# Side chains at a nanobody interface with a STAS domain

The target was a STAS domain-containing protein from Streptomyces: MDATKPIVLVIAGHLTPAEVPRFYEELYERLYGELAALPDDFGAAEVICEVGGLVRPNLAAVEVLARLRLDARRRGCRVRLRGAARELRLLLDLVGLGDMAL

The starting binder was a nanobody of 124 residues: QVQLVETGGGLVQPGGSLRLSCTASGFTVNDYYMNWVRQAPGKGLEWLSGIFGGSNTTSYADSVKGRFTISRDNAKNTLYLQMNSLQPDDTAVYFCARASGFISVIGDLDFEYWGQGTQVTVSS

Backbone model:
Amino acid sequence: MDATKPIVLVIAGHLTPAEVPRFYEELYERLYGELAALPDDFGAAEVICEVGGLVRPNLAAVEVLARLRLDARRRGCRVRLRGAARELRLLLDLVGLGDMAL
Amino acid sequence: QVQLVETGGGLVQPGGSLRLSCTASGFTVNDYYMNWVRQAPGKGLEWLSGIFGGSNTTSYADSVKGRFTISRDNAKNTLYLQMNSLQPDDTAVYFCARASGFISVIGDLDFEYWGQGTQVTVSS
Repeated sequence: MDATKPIVLVIAGHLTPAEVPRFYEELYERLYGELAALPDDFGAAEVICEVGGLVRPNLAAVEVLARLRLDARRRGCRVRLRGAARELRLLLDLVGLGDMAL
Repeated sequence: QVQLVETGGGLVQPGGSLRLSCTASGFTVNDYYMNWVRQAPGKGLEWLSGIFGGSNTTSYADSVKGRFTISRDNAKNTLYLQMNSLQPDDTAVYFCARASGFISVIGDLDFEYWGQGTQVTVSS
């Protein structure tokens, strides 16, 4: 049984405040589809977000990642960030979310 | 006027090696999630590998892990796929592709821009 394999999302590009609603639309489509495919009773799902492709990360990027964590937790999923650049890690630390980054 | 052009395909013996290139124009390869996908005769598309901009983080399908290596040369704006230990079932048309949105799932094929493909044939 292949239970507990993590869902891996790639998050990339330059996210401006004006693009936050589009990011949430994509998140809804992608994350819900992946979560709906998981077996209901097999352990908590883990979501790994590969974030090394975020160009010039800013507080809008932190906002959407924080929201992703909250939305995933409501669905029983833990979110971890992989590949966070130094700038993104500094922004996460500034707002108390440094524990998201691996 | 985004364009992706694959080269380097050809006929190779089983166990051989081949390096594919994908030259991009109209955008900077390092700024995007770039991918290799193949289509074997009579089969659907199969995602093979991706590389993230900025971080050089890479990912691979289980079927090619350990044999194929994705890489990028930013000075030439070119993506590569080094393919070793080729088998007859690696015979396919190979495409490079660029994601368009902010979020992709590893292994998903929802890409906005695709190259025309290059044929790789592995046969004795």

The site joined a strand of the target, carrying Val8, Leu9 and Val10, to a helical face carrying Phe23, Glu26, Leu27, Arg30 and Glu34. The binder's CDR3 loop made backbone hydrogen bonds along the strand and laid side chains against the helix, while CDR2 lay over target Val10, Glu50 and Gly52. Residues are numbered sequentially along each chain, without an antibody scheme.

All structures and outcomes here were computed, and none was measured. Each variant was compared with the baseline, the best design up to that point, and its changes were kept only if it ranked higher.

## CDR3 and its neighbours along the strand and helix

Introduced into the starting design, p.Gly101Leu produced a predicted loss in binding. Binder Gly101 had only grazed target Ala12 and Glu26, and with leucine the binder could not be placed reliably. The loop may have needed the small size or backbone freedom of glycine.

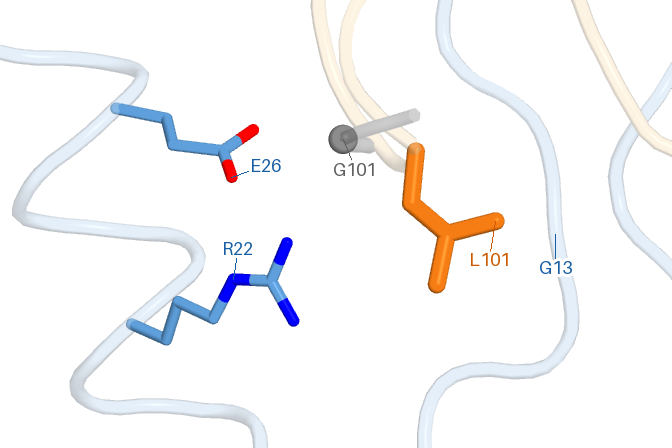
The change p.Gly101Leu, with the old residue in gray, the new in orange, and target Gly13, Arg22 and Glu26 in blue. In every panel, a dashed line is a polar contact in that particular model; some don't hold up in repeat predictions, and the text doesn't count them.

With p.Phe52Leu, p.Gly53Asn and p.Phe102Thr, the complex was expected to be less stable. Binder Phe52 had rested on target Val10 and Glu50, and binder Phe102 on target Leu15, Glu19, Phe23 and Glu26. No dependable structure emerged. Threonine probably could not cover the surface of an aromatic ring, although the other changes may have contributed.

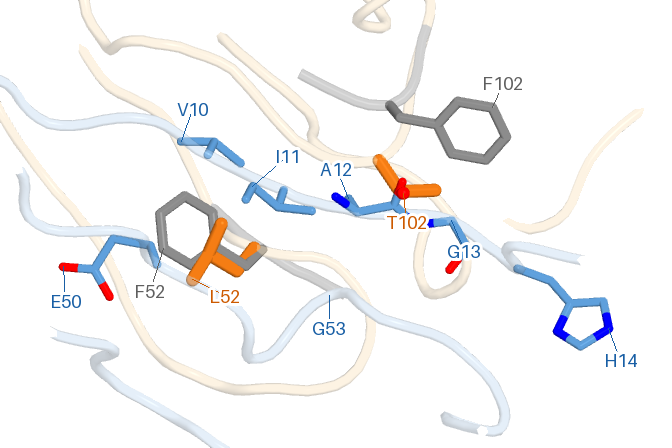
The changes p.Phe102Thr and p.Phe52Leu, laid onto the earlier pose, with target Val10, Ala12, His14 and Glu50.

After p.Tyr33Met, p.Ser104Glu and p.Asp110Glu, modelled binding moved downward. Binder Tyr33 had leaned on target Val10, binder Ser104 had paired with that residue's backbone, and binder Asp110 had formed a salt bridge with target Arg30. The new arrangement was too uncertain to show which contact had suffered.

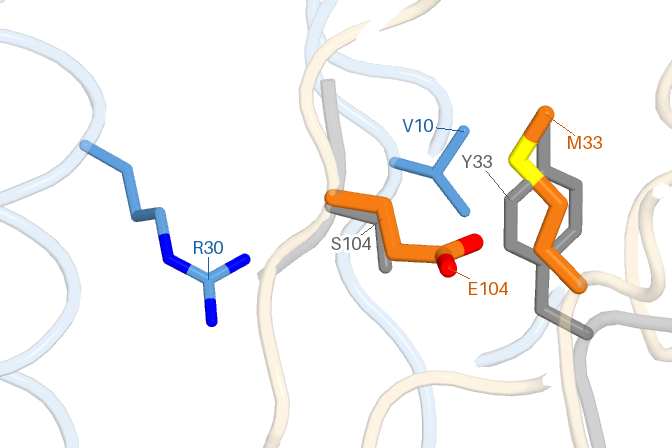
The changes p.Ser104Glu and p.Tyr33Met, with target Val10 and Arg30.

The p.Ile103Met variant was predicted to bind less avidly than the baseline. Binder Ile103 had nestled among target Leu9, Phe23, Glu26, Leu27 and Arg30, its backbone hydrogen-bonded to Glu26 and Arg30. Methionine gave no trustworthy placement. It is also hydrophobic, but longer and unbranched, which suggested that shape mattered in this pocket.

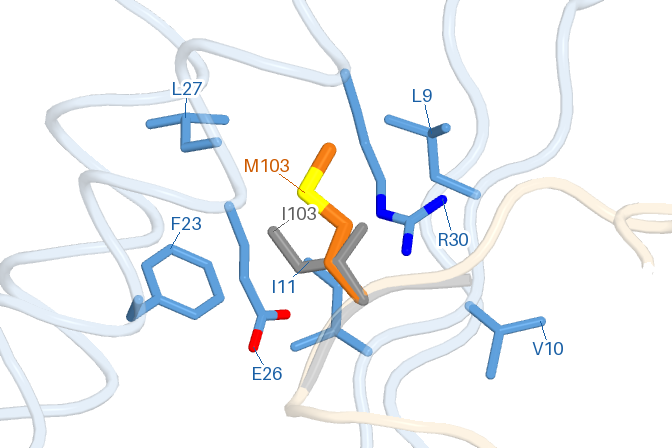
The change p.Ile103Met among target Leu9, Phe23, Glu26, Leu27 and Arg30.

Introduced together, p.Thr57Ser, p.Ile103Val and p.Ile106Glu produced a predicted gain in binding. Binder Val103 kept the helix contacts but no longer reached target Leu9. Binder Glu106 kept its packing and backbone bond with target Val8 but left Val10, and binder Ser57, like threonine, only skimmed target Glu50. Binder Asp108 also lost its salt bridge to target Arg30. These losses did not explain the gain, and no single change could be credited. All three were carried into the new baseline.

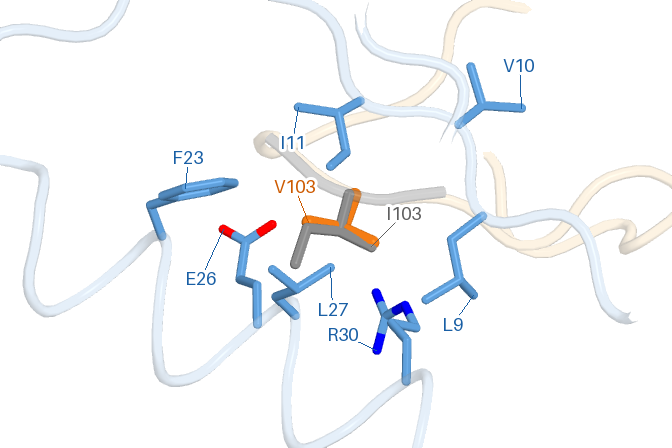
The change p.Ile103Val among target Leu9, Phe23, Glu26, Leu27 and Arg30.

## The CDR2 patch and the helical face

Once the binder acquired p.Phe52Val, the complex was predicted to be much more stable. Valine touched target Val10 and Glu50, as phenylalanine had. Nearby, binder Ser57 gained a hydrogen bond to target Glu50, while binder Gly53 lost a backbone bond to target Gly53. Binder Asp108 also came close to the like charge of target Glu34. The smaller side chain may have let CDR2 settle more comfortably on the strands. This variant became the baseline.

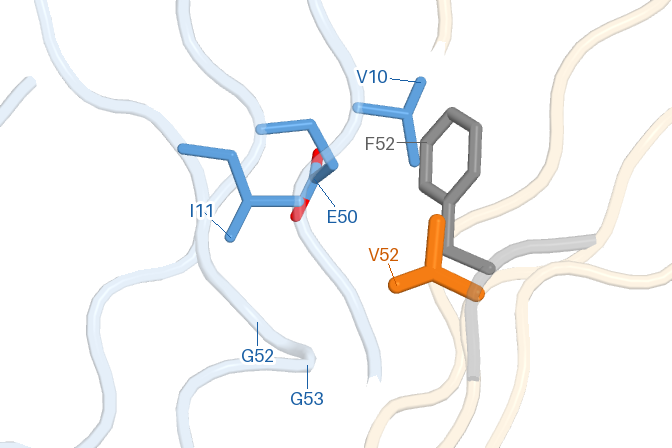
The change p.Phe52Val beside target Val10, Glu50 and Gly52.

Computed binding after p.Asp108Ser moved neither appreciably up nor down. Serine removed the negative charge near target Glu34 and made no lasting contact of its own. The apparent repulsion had probably cost little, and the baseline kept aspartate.

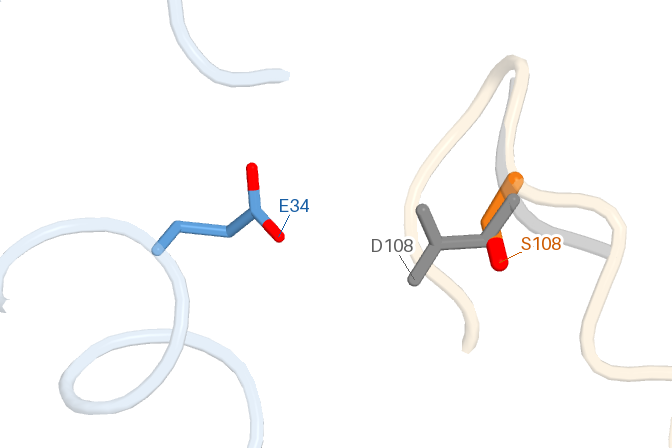
The change p.Asp108Ser near target Glu34.

The variant carrying p.Val52Phe, p.Gly53Ala and p.Val103Ile was expected to bind far less avidly. Binder positions 52 and 103 kept their partners, and binder Ala53 made a backbone bond to target Gly53. However, binder Ser55 came off target Gly52, and binder Ser57 lost its bond to target Glu50. This fitted the earlier advantage of valine at position 52, though the three effects could not be separated.

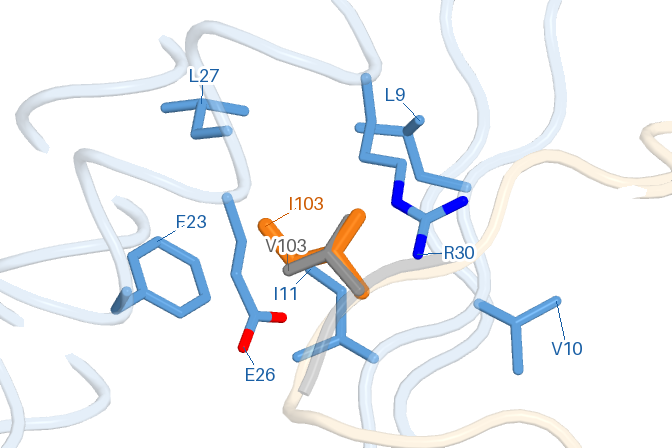
The change p.Val103Ile among target Leu9, Phe23, Leu27 and Arg30.

In the baseline, p.Gly54Ser, p.Phe102Gln and p.Val103Glu produced a large predicted loss in binding. Binder Gly54 had only brushed target Gly52 and Val55, whereas binder Phe102 and Val103 had covered the surface around target Phe23. No credible complex was obtained. Putting polar and charged groups on that largely nonpolar surface was a likely cause.

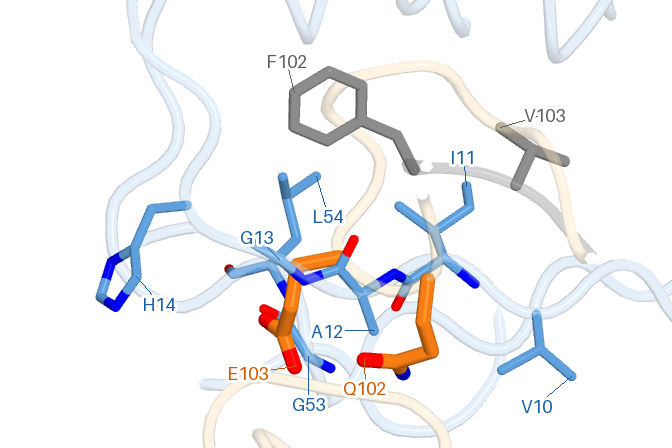
The changes p.Phe102Gln and p.Val103Glu, laid onto the earlier pose, with target Val10, Ile11, Ala12 and His14.

With p.Gly53Gln, the modelled complex was less stable. Glutamine packed against target Gly53, which the binder's glycine had scarcely reached, but binder Ser55 lost its contact with target Gly52. A bulkier residue in this turn may have made its own contact by displacing a neighbour.

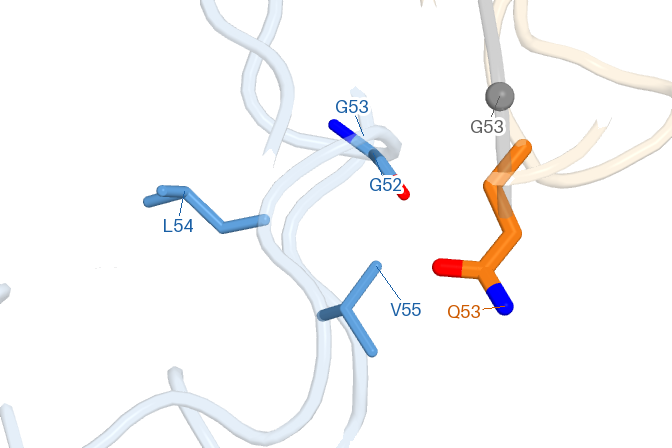
The binder change p.Gly53Gln beside target Gly52, Gly53, Leu54 and Val55.

## The margins of the site

After p.Asp108Lys, predicted binding stayed about level. Lysine turned the like-charge approach to target Glu34 into a salt bridge, yet was not kept. Exposed ion pairs often yield little because water already solvates both partners well, which could explain why negative, neutral and positive residues all fared alike here.

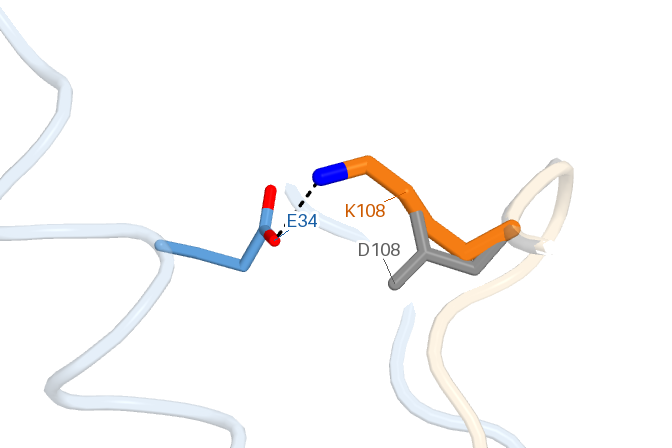
The change p.Asp108Lys near target Glu34.

The variant with p.Tyr32Phe, p.Ser55His and p.Glu106Val was predicted to bind less avidly. Binder Phe32 gave up a faint contact with target Ala12, binder His55 traded packing against target Gly52 for a glancing touch on Gly83, and binder Val106 held target Val8 as before. Binder Val103 and Val105 both reached target Leu9, but Val103 stopped packing against target Arg30, and binder Val52 left target Glu50. The shifts were too widespread to assign to one change.

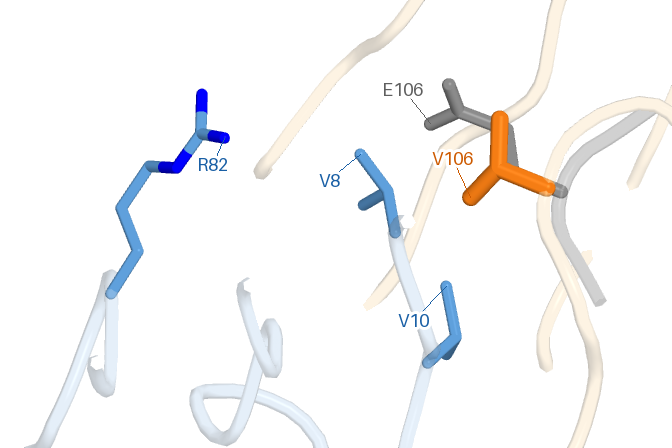
The change p.Glu106Val beside target Val8, Val10 and Arg82.

On its own, p.Val105Ser produced a large loss in computed binding. Binder Val105 had lain against target Arg30 and Glu34. Serine replaced that packing with a hydrogen bond to Glu34, and binder Asp108 no longer sat near that residue. Arginine and glutamate have nonpolar stems beneath their charged tips, and covering those stems was apparently worth more than the new bond.

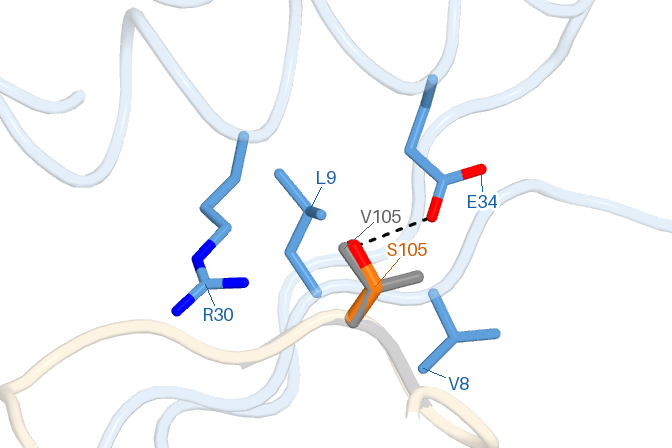
The change p.Val105Ser beside target Val8, Leu9, Arg30 and Glu34.

With p.Ser57Arg, the complex was expected to be about as stable as before. Arginine exchanged serine's hydrogen bond to target Glu50 for a salt bridge, and lay against target Glu50, Arg82 and Gly83. It also brought its positive charge close to Arg82, which may have cancelled the benefit. The baseline kept serine.

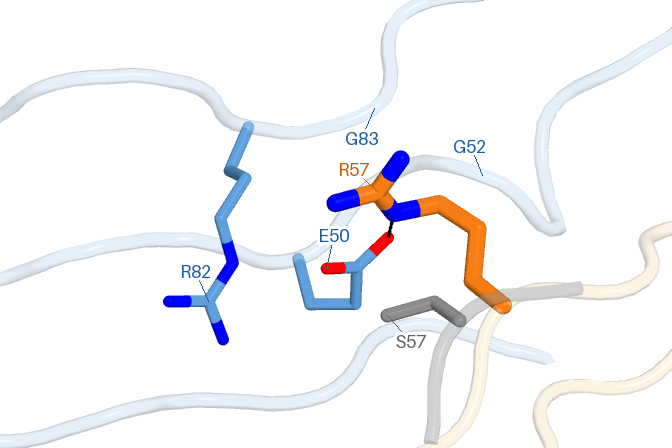
The change p.Ser57Arg beside target Glu50, Arg82 and Gly83.

## The CDR3 approach, the pocket and the adjoining loops

After p.Tyr32Asn, p.Gly53Ala and p.Gly101Pro, modelled binding moved sharply downward. All three original residues had made only light contact, binder Gly101 with target Ala12, Arg22 and Glu26, yet the variant found no convincing position. Altered loop shape was a plausible cause, since proline restricts a backbone that glycine leaves free, but that change was not tested alone.

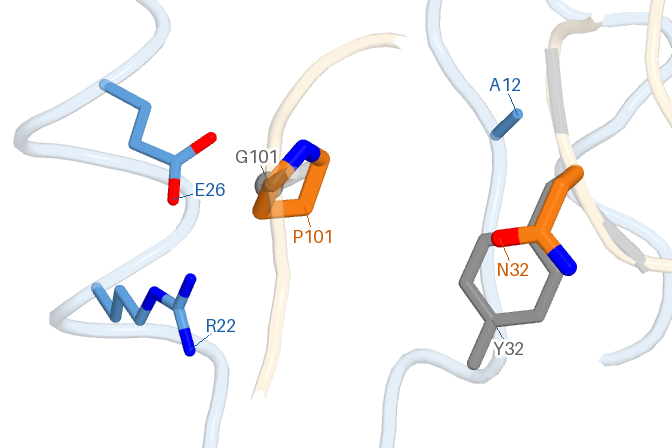
The changes p.Gly101Pro and p.Tyr32Asn, laid onto the earlier pose, with target Ala12, Arg22 and Glu26.

The variant combining p.Val103Ile, p.Ser104Val and p.Glu106Pro was expected to bind much less avidly. Binder Ser104 and Glu106 had paired through their backbones with target Val10 and Val8, next to the pocket holding binder Val103. The new contacts could not be established. Proline has no amide hydrogen and fits poorly into strands, so it may have disrupted the pairing, with or without help from the other changes.

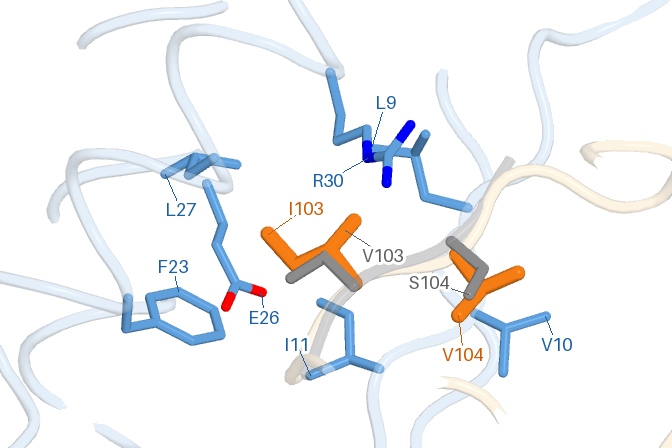
The changes p.Val103Ile and p.Ser104Val, with target Leu9, Val10, Phe23 and Arg30.

Introduced alone, p.Val103Glu produced a large predicted loss in binding. Valine had sat against target Phe23, Glu26, Leu27 and Arg30, and glutamate left the binder without a reliable placement. A carboxylate there would probably have to shed water beside hydrophobic residues while approaching the negative charge of target Glu26.

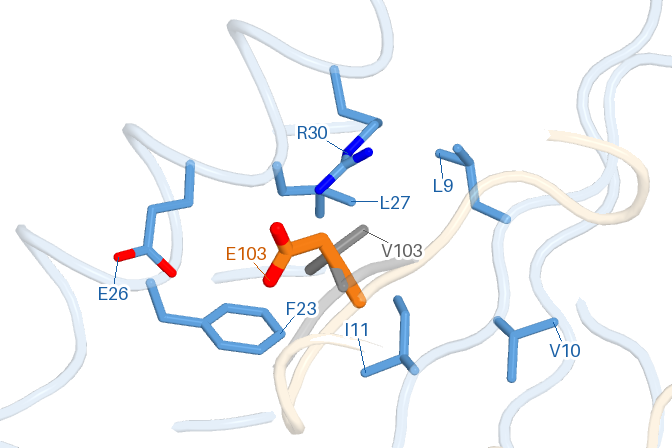
The change p.Val103Glu among target Phe23, Glu26, Leu27 and Arg30.

When the binder acquired p.Tyr32Phe, p.Val52Ile and p.Gly101Asn, the computed complex was far less stable. Binder Phe32 still grazed target Ala12, binder Ile52 still met target Val10 and Glu50, and binder Asn101 pressed on target Glu26 more than glycine had. These modest differences did not explain so large a drop.

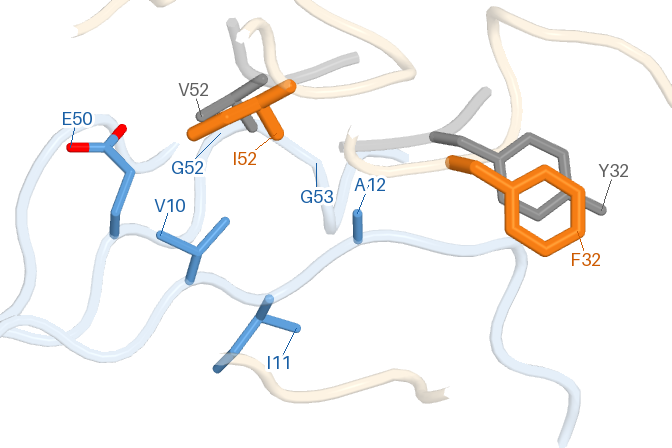
The changes p.Val52Ile and p.Tyr32Phe, with target Val10, Ala12 and Glu50.

Predicted binding after p.Ser100Asp moved steeply downward. Neither residue made a steady contact with the target, although binder Val52 lost its packing against target Glu50. The contacts offered little explanation, and the new charge may have acted indirectly on the arrangement of the loops.

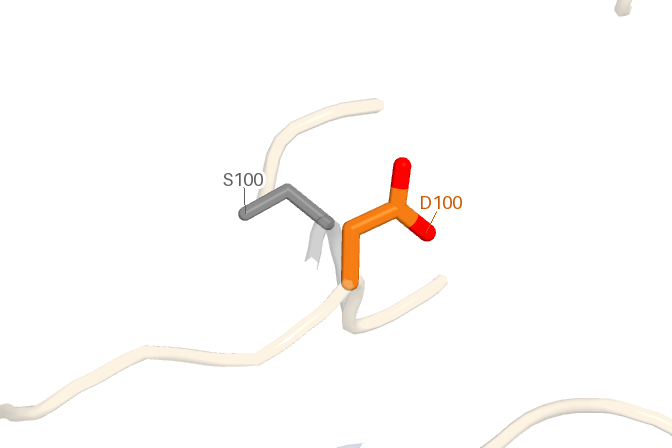
The change p.Ser100Asp, with the old binder laid onto the new pose and no target residue near enough to draw.

## The whole interface

The best design overall carried p.Phe52Val, p.Thr57Ser, p.Ile103Val and p.Ile106Glu. It ranked far above the start, and its interface was predicted with confidence.

Its sequence was: QVQLVETGGGLVQPGGSLRLSCTASGFTVNDYYMNWVRQAPGKGLEWLSGIVGGSNSTSYADSVKGRFTISRDNAKNTLYLQMNSLQPDDTAVYFCARASGFVSVEGDLDFEYWGQGTQVTVSS

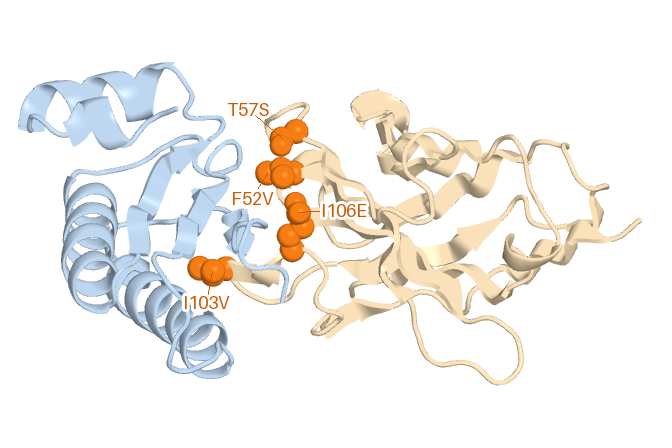
The whole final complex, with the target in pale blue, the binder in pale orange and the side chains that differ from the start as orange spheres.

The predictions favored a CDR3 that paired with the target's strand while presenting nonpolar side chains to its helix. Binder positions 102, 104 and 106 supplied backbone bonds to target Ala12, Val10 and Val8. Binder Phe102 spread an aromatic ring across the helix and adjoining loop, though it was only ever replaced alongside other changes. The evidence was more direct for a compact, branched hydrophobic residue at binder position 103, and for a nonpolar one at 105 to cover target Arg30 and Glu34.

In CDR2, the predictions favored small residues: valine at 52 over target Val10 and Glu50, glycine at 53, and, less certainly, serine at 55. Serine and arginine served about equally at 57, and charge mattered little at CDR3 position 108. The final model also included hydrogen bonds from binder Asp31 to target Gly13 and His14, binder Tyr33 against target Val10, and a salt bridge from binder Asp110 to target Arg30.

The binder changes that the predictions most clearly disfavored were methionine or glutamate at 103, serine at 105, aspartate at 100, and bulky replacements for the glycines at 53 and 101. At this site, they rewarded close nonpolar fit more than an added salt bridge.